# Fitting an antibody to YojE

The target is YojE, a protein from Bacillaceae, or possibly one domain of it. Its site is a mostly helical surface rich in glutamate.

Target sequence: MDYQHLLTEYRKLWNNRQLEESNLLNSEETLKEAIRRELLDENSHPRVRKGKYEKFYTASKRLLASSLKDSDKTSLLEIYVEIMENL

Starting antibody Fv: VH: QVQLQQSGPRLVRPSQTLSLTCAISGDSDDSNPPIYSWIRQSPSRGLEWLGRTNMKFPGSDDYAVSVKSRITVNPDTSRNQFTLQLNSVTPEDTALYYCARLGSEERSFYYYFKYWGQGTLVTVSS VL: QSALTQPASVSGSPGQSITISCTGTSSDTGNINYVSWYQQHPDKAPKVLLYEVSKRASGVSSRFSGSKSGNTASLTISGLQAEDQADYHCSSKAGIRTYVFGGGTKLTVL

Modelled complex:
Amino acid sequence: MDYQHLLTEYRKLWNNRQLEESNLLNSEETLKEAIRRELLDENSHPRVRKGKYEKFYTASKRLLASSLKDSDKTSLLEIYVEIMENL
Amino acid sequence: QVQLQQSGPRLVRPSQTLSLTCAISGDSDDSNPPIYSWIRQSPSRGLEWLGRTNMKFPGSDDYAVSVKSRITVNPDTSRNQFTLQLNSVTPEDTALYYCARLGSEERSFYYYFKYWGQGTLVTVSS
Amino acid sequence: QSALTQPASVSGSPGQSITISCTGTSSDTGNINYVSWYQQHPDKAPKVLLYEVSKRASGVSSRFSGSKSGNTASLTISGLQAEDQADYHCSSKAGIRTYVFGGGTKLTVL
């Protein structure tokens, strides 16, 4: 799993928007933390946060509709599933 | 703490199905994923991971290539247990079988087999 | 499937330091970056010592440490004690949700 590559592809789903990053996190940790925050809707105000299952549905649709390579879509989806299993 | 208690027959005839049960008890630690595995141990092969199931999301199971054609791991959420079924056994399936649960440290993305059952020695012999 | 190689046995005297290796073969299997180490006493289930190469699980003595170099992860036990006599197993991910174990190493304390 090339996490540096997948992190680059993940950013494309957000029009290359900068992720909140820490110098203490490697590419794998940065990507997984970003996905965890997405699924928990942590960038939204607590009173209007969507649930993790609705967020997973939305994330899956975004991924399927994207122009990423199919192998990268599959790899990112596997990571989404891994993170969901721990929520 | 989580406790894993194993049960099942200790002798199985060749060509039959080996079936083991792992009952789960203890507190629910939300930092640990509900992912459970079967792992076996023999003198010739050491520890061998066989497969896993997710008690929260049944149907997303993964199996070791070596046994993939013969194995099923079934969760039973209503009884808080899960089972191993290994079909068409041979004497080479003789081993000490463990069930185990994944765990992690708080806010870690790195998992390890944190909780283990007591082990069940299964002999496959005529 | 397992691509993790361990020495069959190692030995040391009380008070010494010893190192047990776990060598991956290729980037396809046995990824050394995910190595965990387990201690197993006779007739007991394995117990985790280290994960992600060098991180100690909760409650594990600082005498146990881990490192990697190239395709080899190492478990080091400092201040060797009689109770350290056990089997030691490395494991890693074979895929994103699948696992592999090394063959195991028997440590004898002389």

All structures and outcomes here are computed rather than measured, so real binding may differ. Numbering runs sequentially along each chain, and residues without a chain label belong to YojE. Each design is compared with the parent, the best so far, and its replacements carry forward only if it becomes the new parent.

## The heavy chain around Glu85 and Asn86

Design 1. Is heavy-chain S31R+Y111H a stronger binder, a weaker binder or unchanged?

Prediction: Weaker. Heavy-chain Tyr111 hydrogen-bonds to Asn86 and rests against it, while heavy-chain Ser31 only grazes it. The shorter histidine may miss that bond, but the variant cannot be placed reliably.

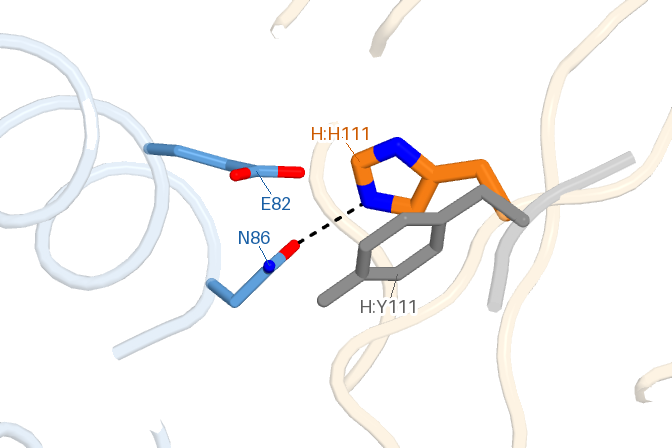
Heavy-chain Y111H near Glu82 and Asn86, with the old side chain gray, the new one orange and target residues blue. Throughout, dashed lines are the polar contacts of just the one model drawn; a bond that most other predictions lack is treated as absent in the text.

Design 2. Does heavy-chain R52F+S60T retain, exceed or fall short of the parent's binding?

Prediction: It falls short. Heavy-chain Arg52 forms a salt bridge with Glu85, which heavy-chain Ser60 brushes. The new arrangement is uncertain, but phenylalanine cannot supply that charge.

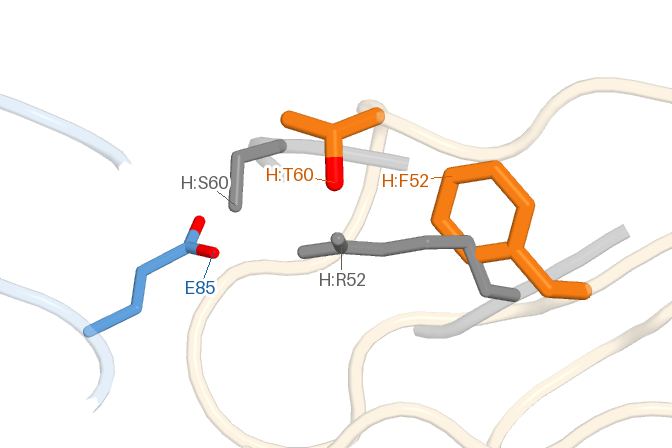
Heavy-chain R52F+S60T beside Glu85.

## The light-chain loops and their heavy-chain neighbours

Design 3. Does heavy-chain Y112W with light-chain N31Y+I32S+I96L hurt binding?

Prediction: No, it helps greatly, and this becomes the parent. Light-chain Tyr31 gains packing against Asn26, and light-chain Leu96 meets Met1, Glu78 and Glu82, where isoleucine met Glu78 and Ile79. The other replaced positions make no lasting contact. Elsewhere, heavy-chain Ser60 gains a hydrogen bond to Glu85, and heavy-chain Arg107 a backbone hydrogen bond to Arg36. A closer fit may explain the gain, but no single replacement can take credit.

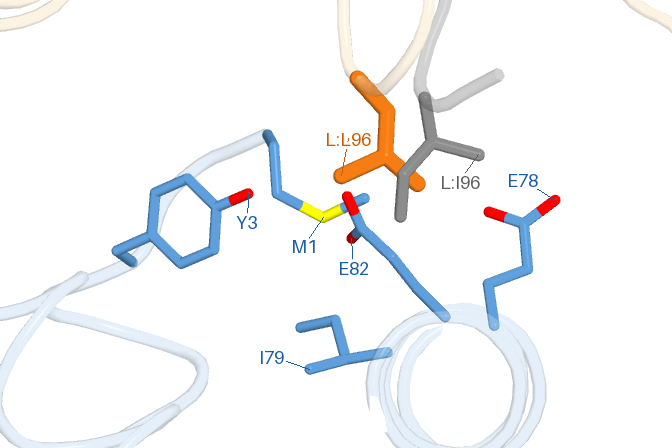
Light-chain I96L among Met1, Glu78, Ile79 and Glu82.

Design 4. Is binding stronger, weaker or unchanged with heavy-chain R52E+R107E+S108I and light-chain Y31H?

Prediction: Much weaker, with no dependable placement. In the parent, the two arginines pair with Glu85, Glu33 and Glu42. Reversing their charges probably turns attraction into repulsion.

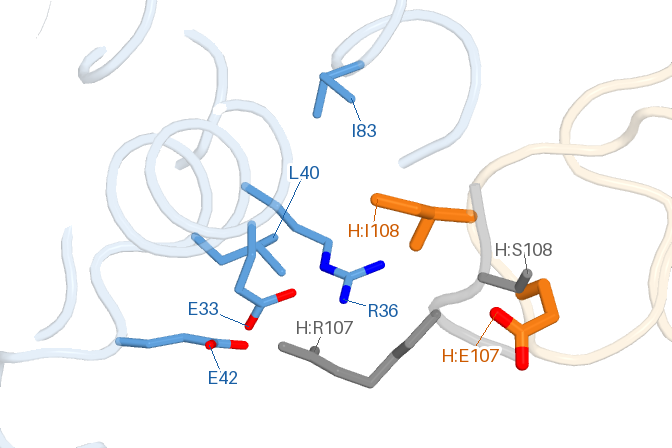
Heavy-chain R107E+S108I, overlaid on the parent's pose, near Glu33, Arg36 and Glu42.

Design 5. Does heavy-chain D30E+Y36F with light-chain S32I+A57P match, beat or trail the parent?

Prediction: It trails. None of these positions holds a target contact before or after, and heavy-chain Phe57 even regains packing against Tyr53. The contacts do not explain the loss.

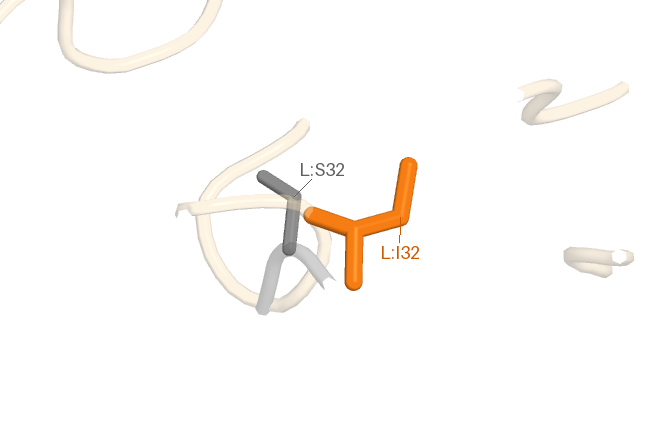
Light-chain S32I, with the parent overlaid on the new pose and no target residue close enough to draw.

Design 6. Before ordering heavy-chain Y111I with light-chain N33R, should we expect binding to suffer?

Prediction: Yes, severely. Heavy-chain Tyr111 hydrogen-bonds to Asn86, and light-chain Asn33 to Glu29. Isoleucine has no side-chain donor and arginine may be too long, though the new contacts are unresolved.

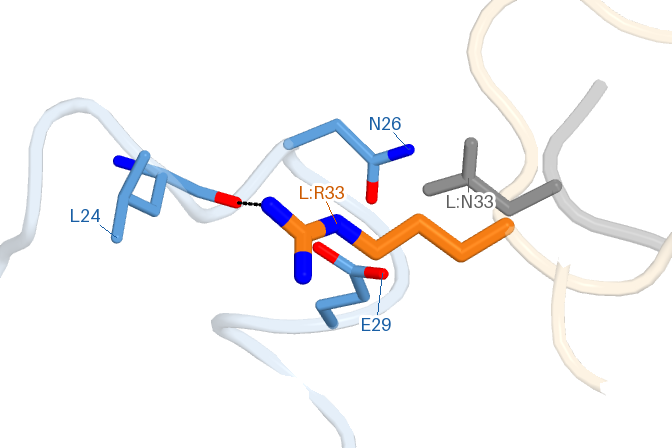
Light-chain N33R near Leu24, Asn26 and Glu29.

Design 7. Where does light-chain Y34S+L96I belong: stronger, weaker or no change?

Prediction: No real change. Light-chain Ser34 gives up tyrosine's hydrogen bond and packing with Glu28, while light-chain Ile96 adds contact with Ile79. Salt bridges form elsewhere to Glu28 and Glu82, but heavy-chain Arg107 loses its bridge to Glu33. Gains and losses may cancel.

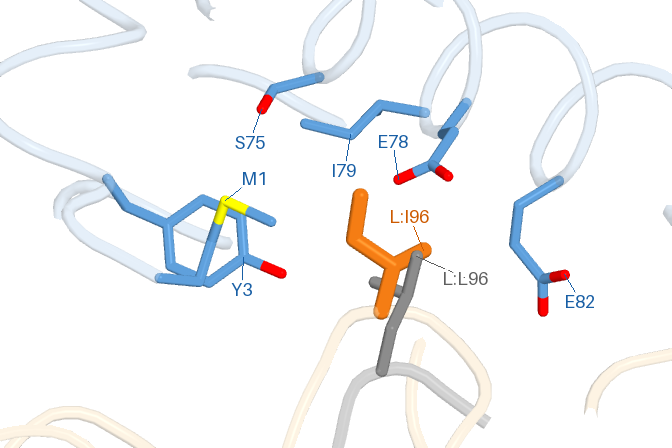
Light-chain L96I among Met1, Glu78, Ile79 and Glu82.

Design 8. Does heavy-chain E106K with light-chain Y31S retain, exceed or fall short of the parent's binding?

Prediction: It retains it. Heavy-chain position 106 has no stable contact with either charge. Light-chain Ser31 only skims Asn26 and Glu28, suggesting that tyrosine's packing against Asn26 is dispensable.

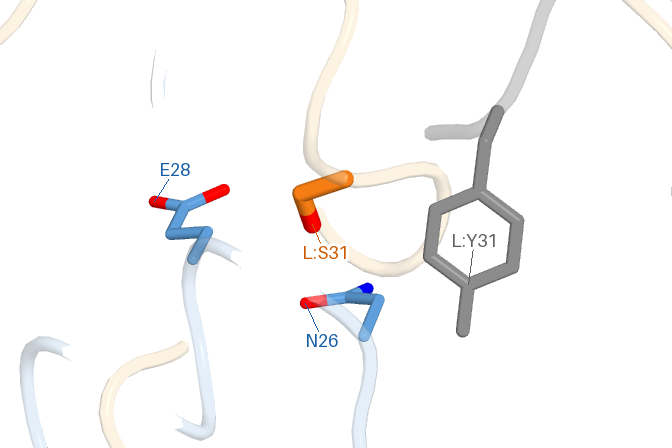
Light-chain Y31S near Asn26 and Glu28, with the parent overlaid on the new pose.

Design 9. Does heavy-chain S108T hurt binding?

Prediction: Yes, binding suffers. Serine's faint contact with Arg36 disappears, as does the backbone hydrogen bond between heavy-chain Arg107 and Arg36. Threonine's extra methyl group may shift the loop.

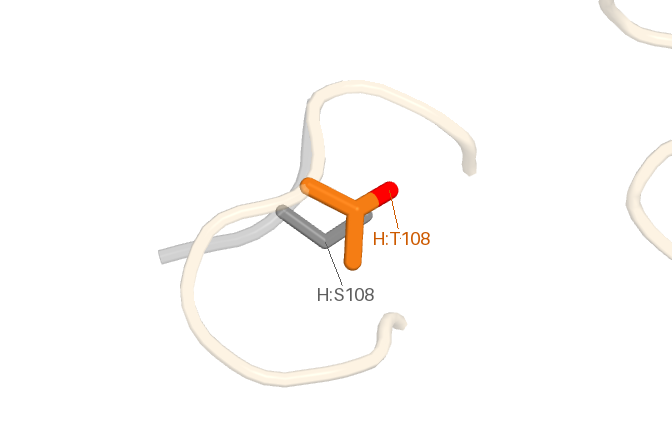
Heavy-chain S108T, with no target residue close enough to draw.

Design 10. Is light-chain Y34S alone stronger, weaker or unchanged?

Prediction: Stronger, and it becomes the parent. Tyrosine's contacts with Glu28 vanish, and light-chain Lys93 forms a salt bridge there instead, perhaps because serine leaves room. Heavy-chain Arg52 also switches from Glu85 to Glu82. Comparison with design 7 suggests that light-chain L96I offsets this benefit.

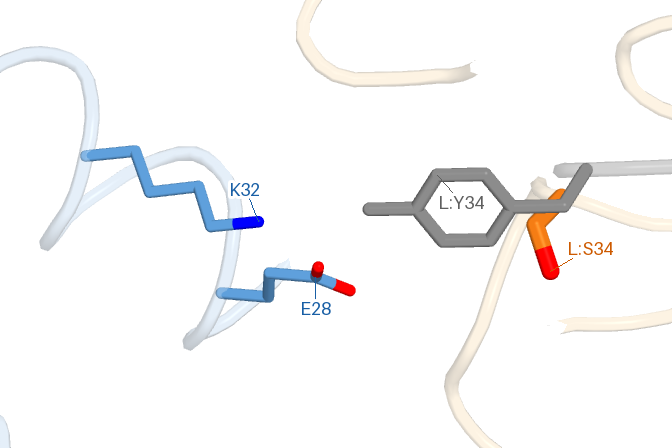
Light-chain Y34S near Glu28 and Lys32.

## The aromatic contacts and the Glu82 network

Design 11. Does heavy-chain F57R+S60N+R107F with light-chain R97K match, beat or trail the parent?

Prediction: It trails by far, and its position is uncertain. In the parent, heavy-chain Phe57 and Ser60 hold Glu85, heavy-chain Arg107 lies against Arg36, and light-chain Arg97 bridges Glu82 and Glu85. Lysine keeps the charge but may not span both acids, one of several possible causes.

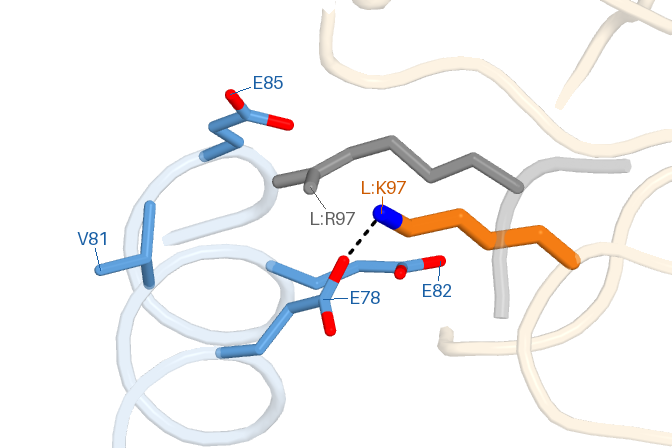
Light-chain R97K near Glu78, Val81, Glu82 and Glu85.

Design 12. Would heavy-chain F109H+Y110N+Y111H with light-chain L96V harm binding?

Prediction: Yes, badly. Heavy-chain Phe109 lies across Lys32, Glu33, Arg36 and Ile83, and the neighbouring tyrosines hydrogen-bond to Glu29 and Asn86. Smaller side chains here and at light-chain position 96 plausibly cover less surface, although no reliable complex emerges.

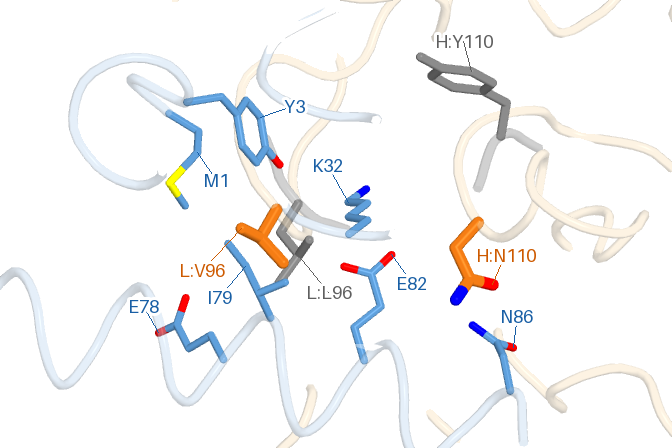
Light-chain L96V and heavy-chain Y110N, with target residues including Lys32, Ile79 and Glu82.

Design 13. Is heavy-chain F57N with light-chain L96E stronger, weaker or unchanged?

Prediction: Weaker. Heavy-chain Asn57 adds a hydrogen bond to Glu85. Light-chain Glu96 bonds to Tyr3 and pairs with Lys32, but loses leucine's packing against Met1 and Glu78. The new bonds may not repay the cost of stripping water from polar groups.

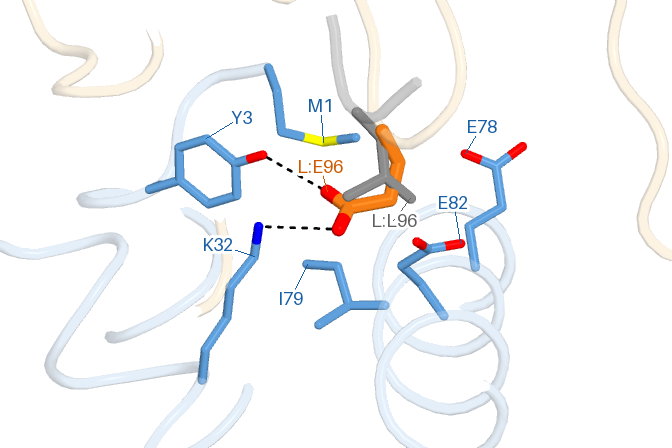
Light-chain L96E among Tyr3, Lys32, Ile79 and Glu82.

Design 14. Does heavy-chain S104Q with light-chain Y31S retain, exceed or fall short of the parent's binding?

Prediction: It exceeds it and becomes the parent. Heavy-chain Gln104 just reaches Asn86, where serine had no lasting contact. Light-chain Ser31 trades a backbone hydrogen bond to Asn26 for a glancing touch on Glu28. These contacts leave the gain unexplained.

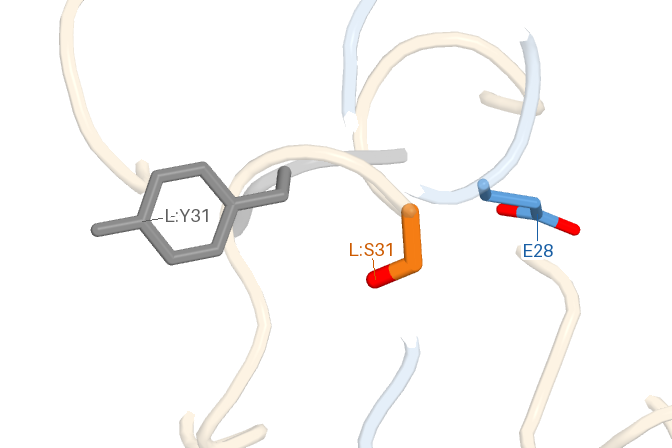
Light-chain Y31S near Glu28, with the parent overlaid on the new pose.

Design 15. Before ordering heavy-chain F57M+F109Y, should we expect binding to suffer?

Prediction: Yes, greatly. Heavy-chain Met57 scarcely reaches Glu85, against which phenylalanine rested. Heavy-chain Tyr109 gains a hydrogen bond to Glu33 but loses packing with Glu29. Glu82 also loses its bonds to heavy-chain Arg52, heavy-chain Tyr111 and light-chain Arg97, which may be the larger cost.

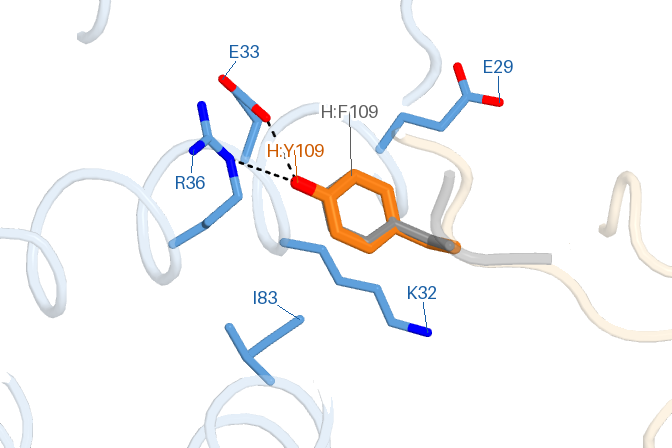
Heavy-chain F109Y among Glu29, Lys32, Glu33 and Ile83.

Design 16. Where does heavy-chain G103E+Q104R with light-chain S32I+L96I belong: stronger, weaker or no change?

Prediction: Much weaker. Heavy-chain Arg104 gains a bond to the backbone of Asn86, light-chain Ile96 trades Ile79 for Met1, and heavy-chain Tyr111 loses its bond to Glu82. The other replaced positions make no stable contact, though losing glycine could strain the heavy-chain loop.

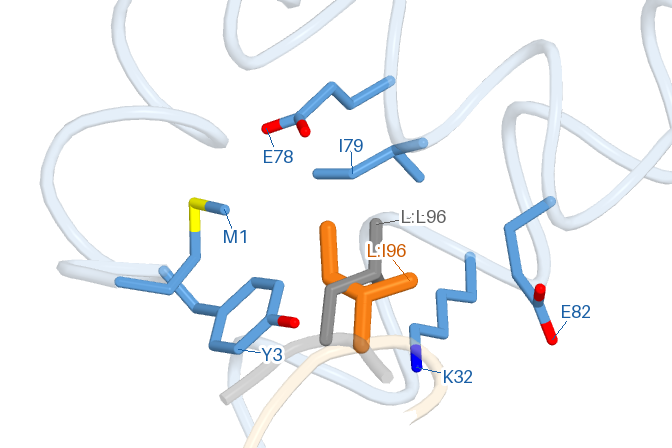
Light-chain L96I near Met1, Glu78, Ile79 and Glu82.

Design 17. Does heavy-chain R52H+R107Q+F109E+Y110K match, beat or trail the parent?

Prediction: It trails by far, without a trustworthy placement. The replacements remove the arginines paired with Glu82 and Glu33 and the rings lying against Glu29. An acidic surface probably also repels the added glutamate.

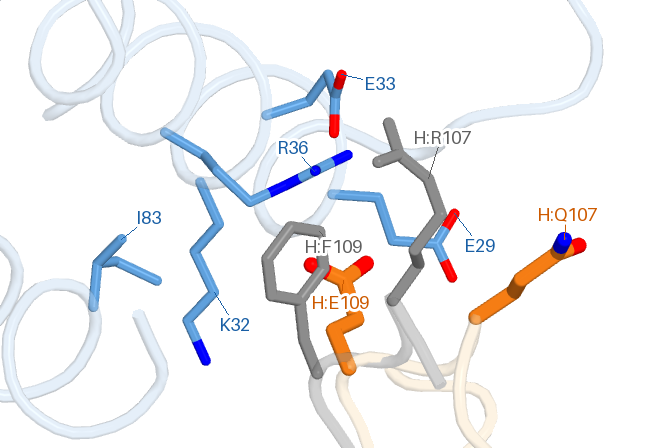
Heavy-chain R107Q+F109E, overlaid on the parent's pose, near Glu29, Lys32, Glu33 and Arg36.

Design 18. Does heavy-chain F57L hurt binding?

Prediction: Yes. Leucine still rests against Glu85, but heavy-chain Arg52 returns to that residue, and Glu82 loses the same bonds as in design 15. The flat ring may help position this wider network.

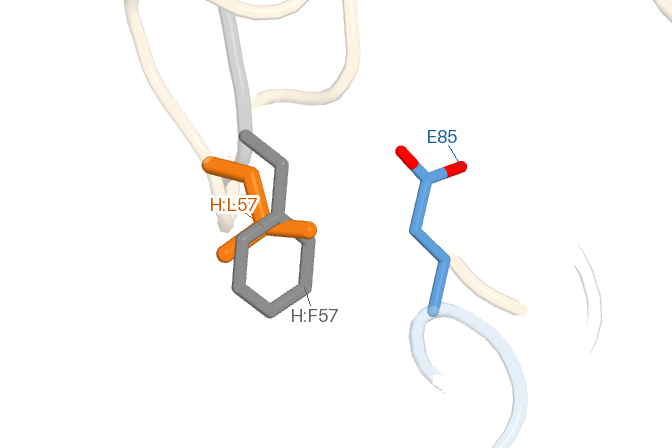
Heavy-chain F57L beside Glu85.

## The whole interface

Design 14 is the best overall, predicted to bind far better than the start through a confidently modelled interface. It carries heavy-chain S104Q+Y112W and light-chain N31S+I32S+Y34S+I96L.

Final sequence: VH: QVQLQQSGPRLVRPSQTLSLTCAISGDSDDSNPPIYSWIRQSPSRGLEWLGRTNMKFPGSDDYAVSVKSRITVNPDTSRNQFTLQLNSVTPEDTALYYCARLGQEERSFYYWFKYWGQGTLVTVSS VL: QSALTQPASVSGSPGQSITISCTGTSSDTGSSNSVSWYQQHPDKAPKVLLYEVSKRASGVSSRFSGSKSGNTASLTISGLQAEDQADYHCSSKAGLRTYVFGGGTKLTVL

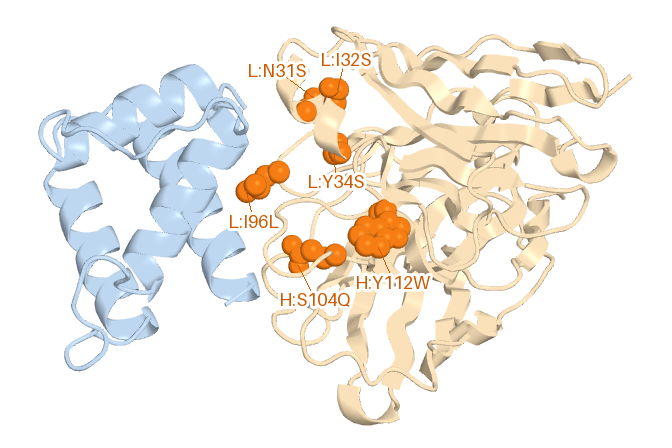
The final complex, with YojE pale blue, the antibody pale orange and side chains that differ from the start as orange spheres.

The predictions favor positive charges that reach the target's glutamates: heavy-chain Arg52 at Glu82, heavy-chain Arg107 at Glu33, light-chain Lys93 at Glu28, and light-chain Arg97 at Glu82 and Glu85. They favor phenylalanine for packing at heavy-chain positions 57 and 109, and hydrogen-bonding tyrosines at heavy-chain positions 110 and 111, supported by small polar heavy-chain Ser60 and light-chain Asn33. The light chain does best with a small serine at position 34 and leucine at 96.

They argue against reversing the arginines' charges, removing the heavy-chain rings, swapping nonpolar packing for polar bonds, or placing threonine at heavy-chain position 108. Only light-chain Y34S and heavy-chain S108T and F57L are tested alone, so most other preferences are less certain.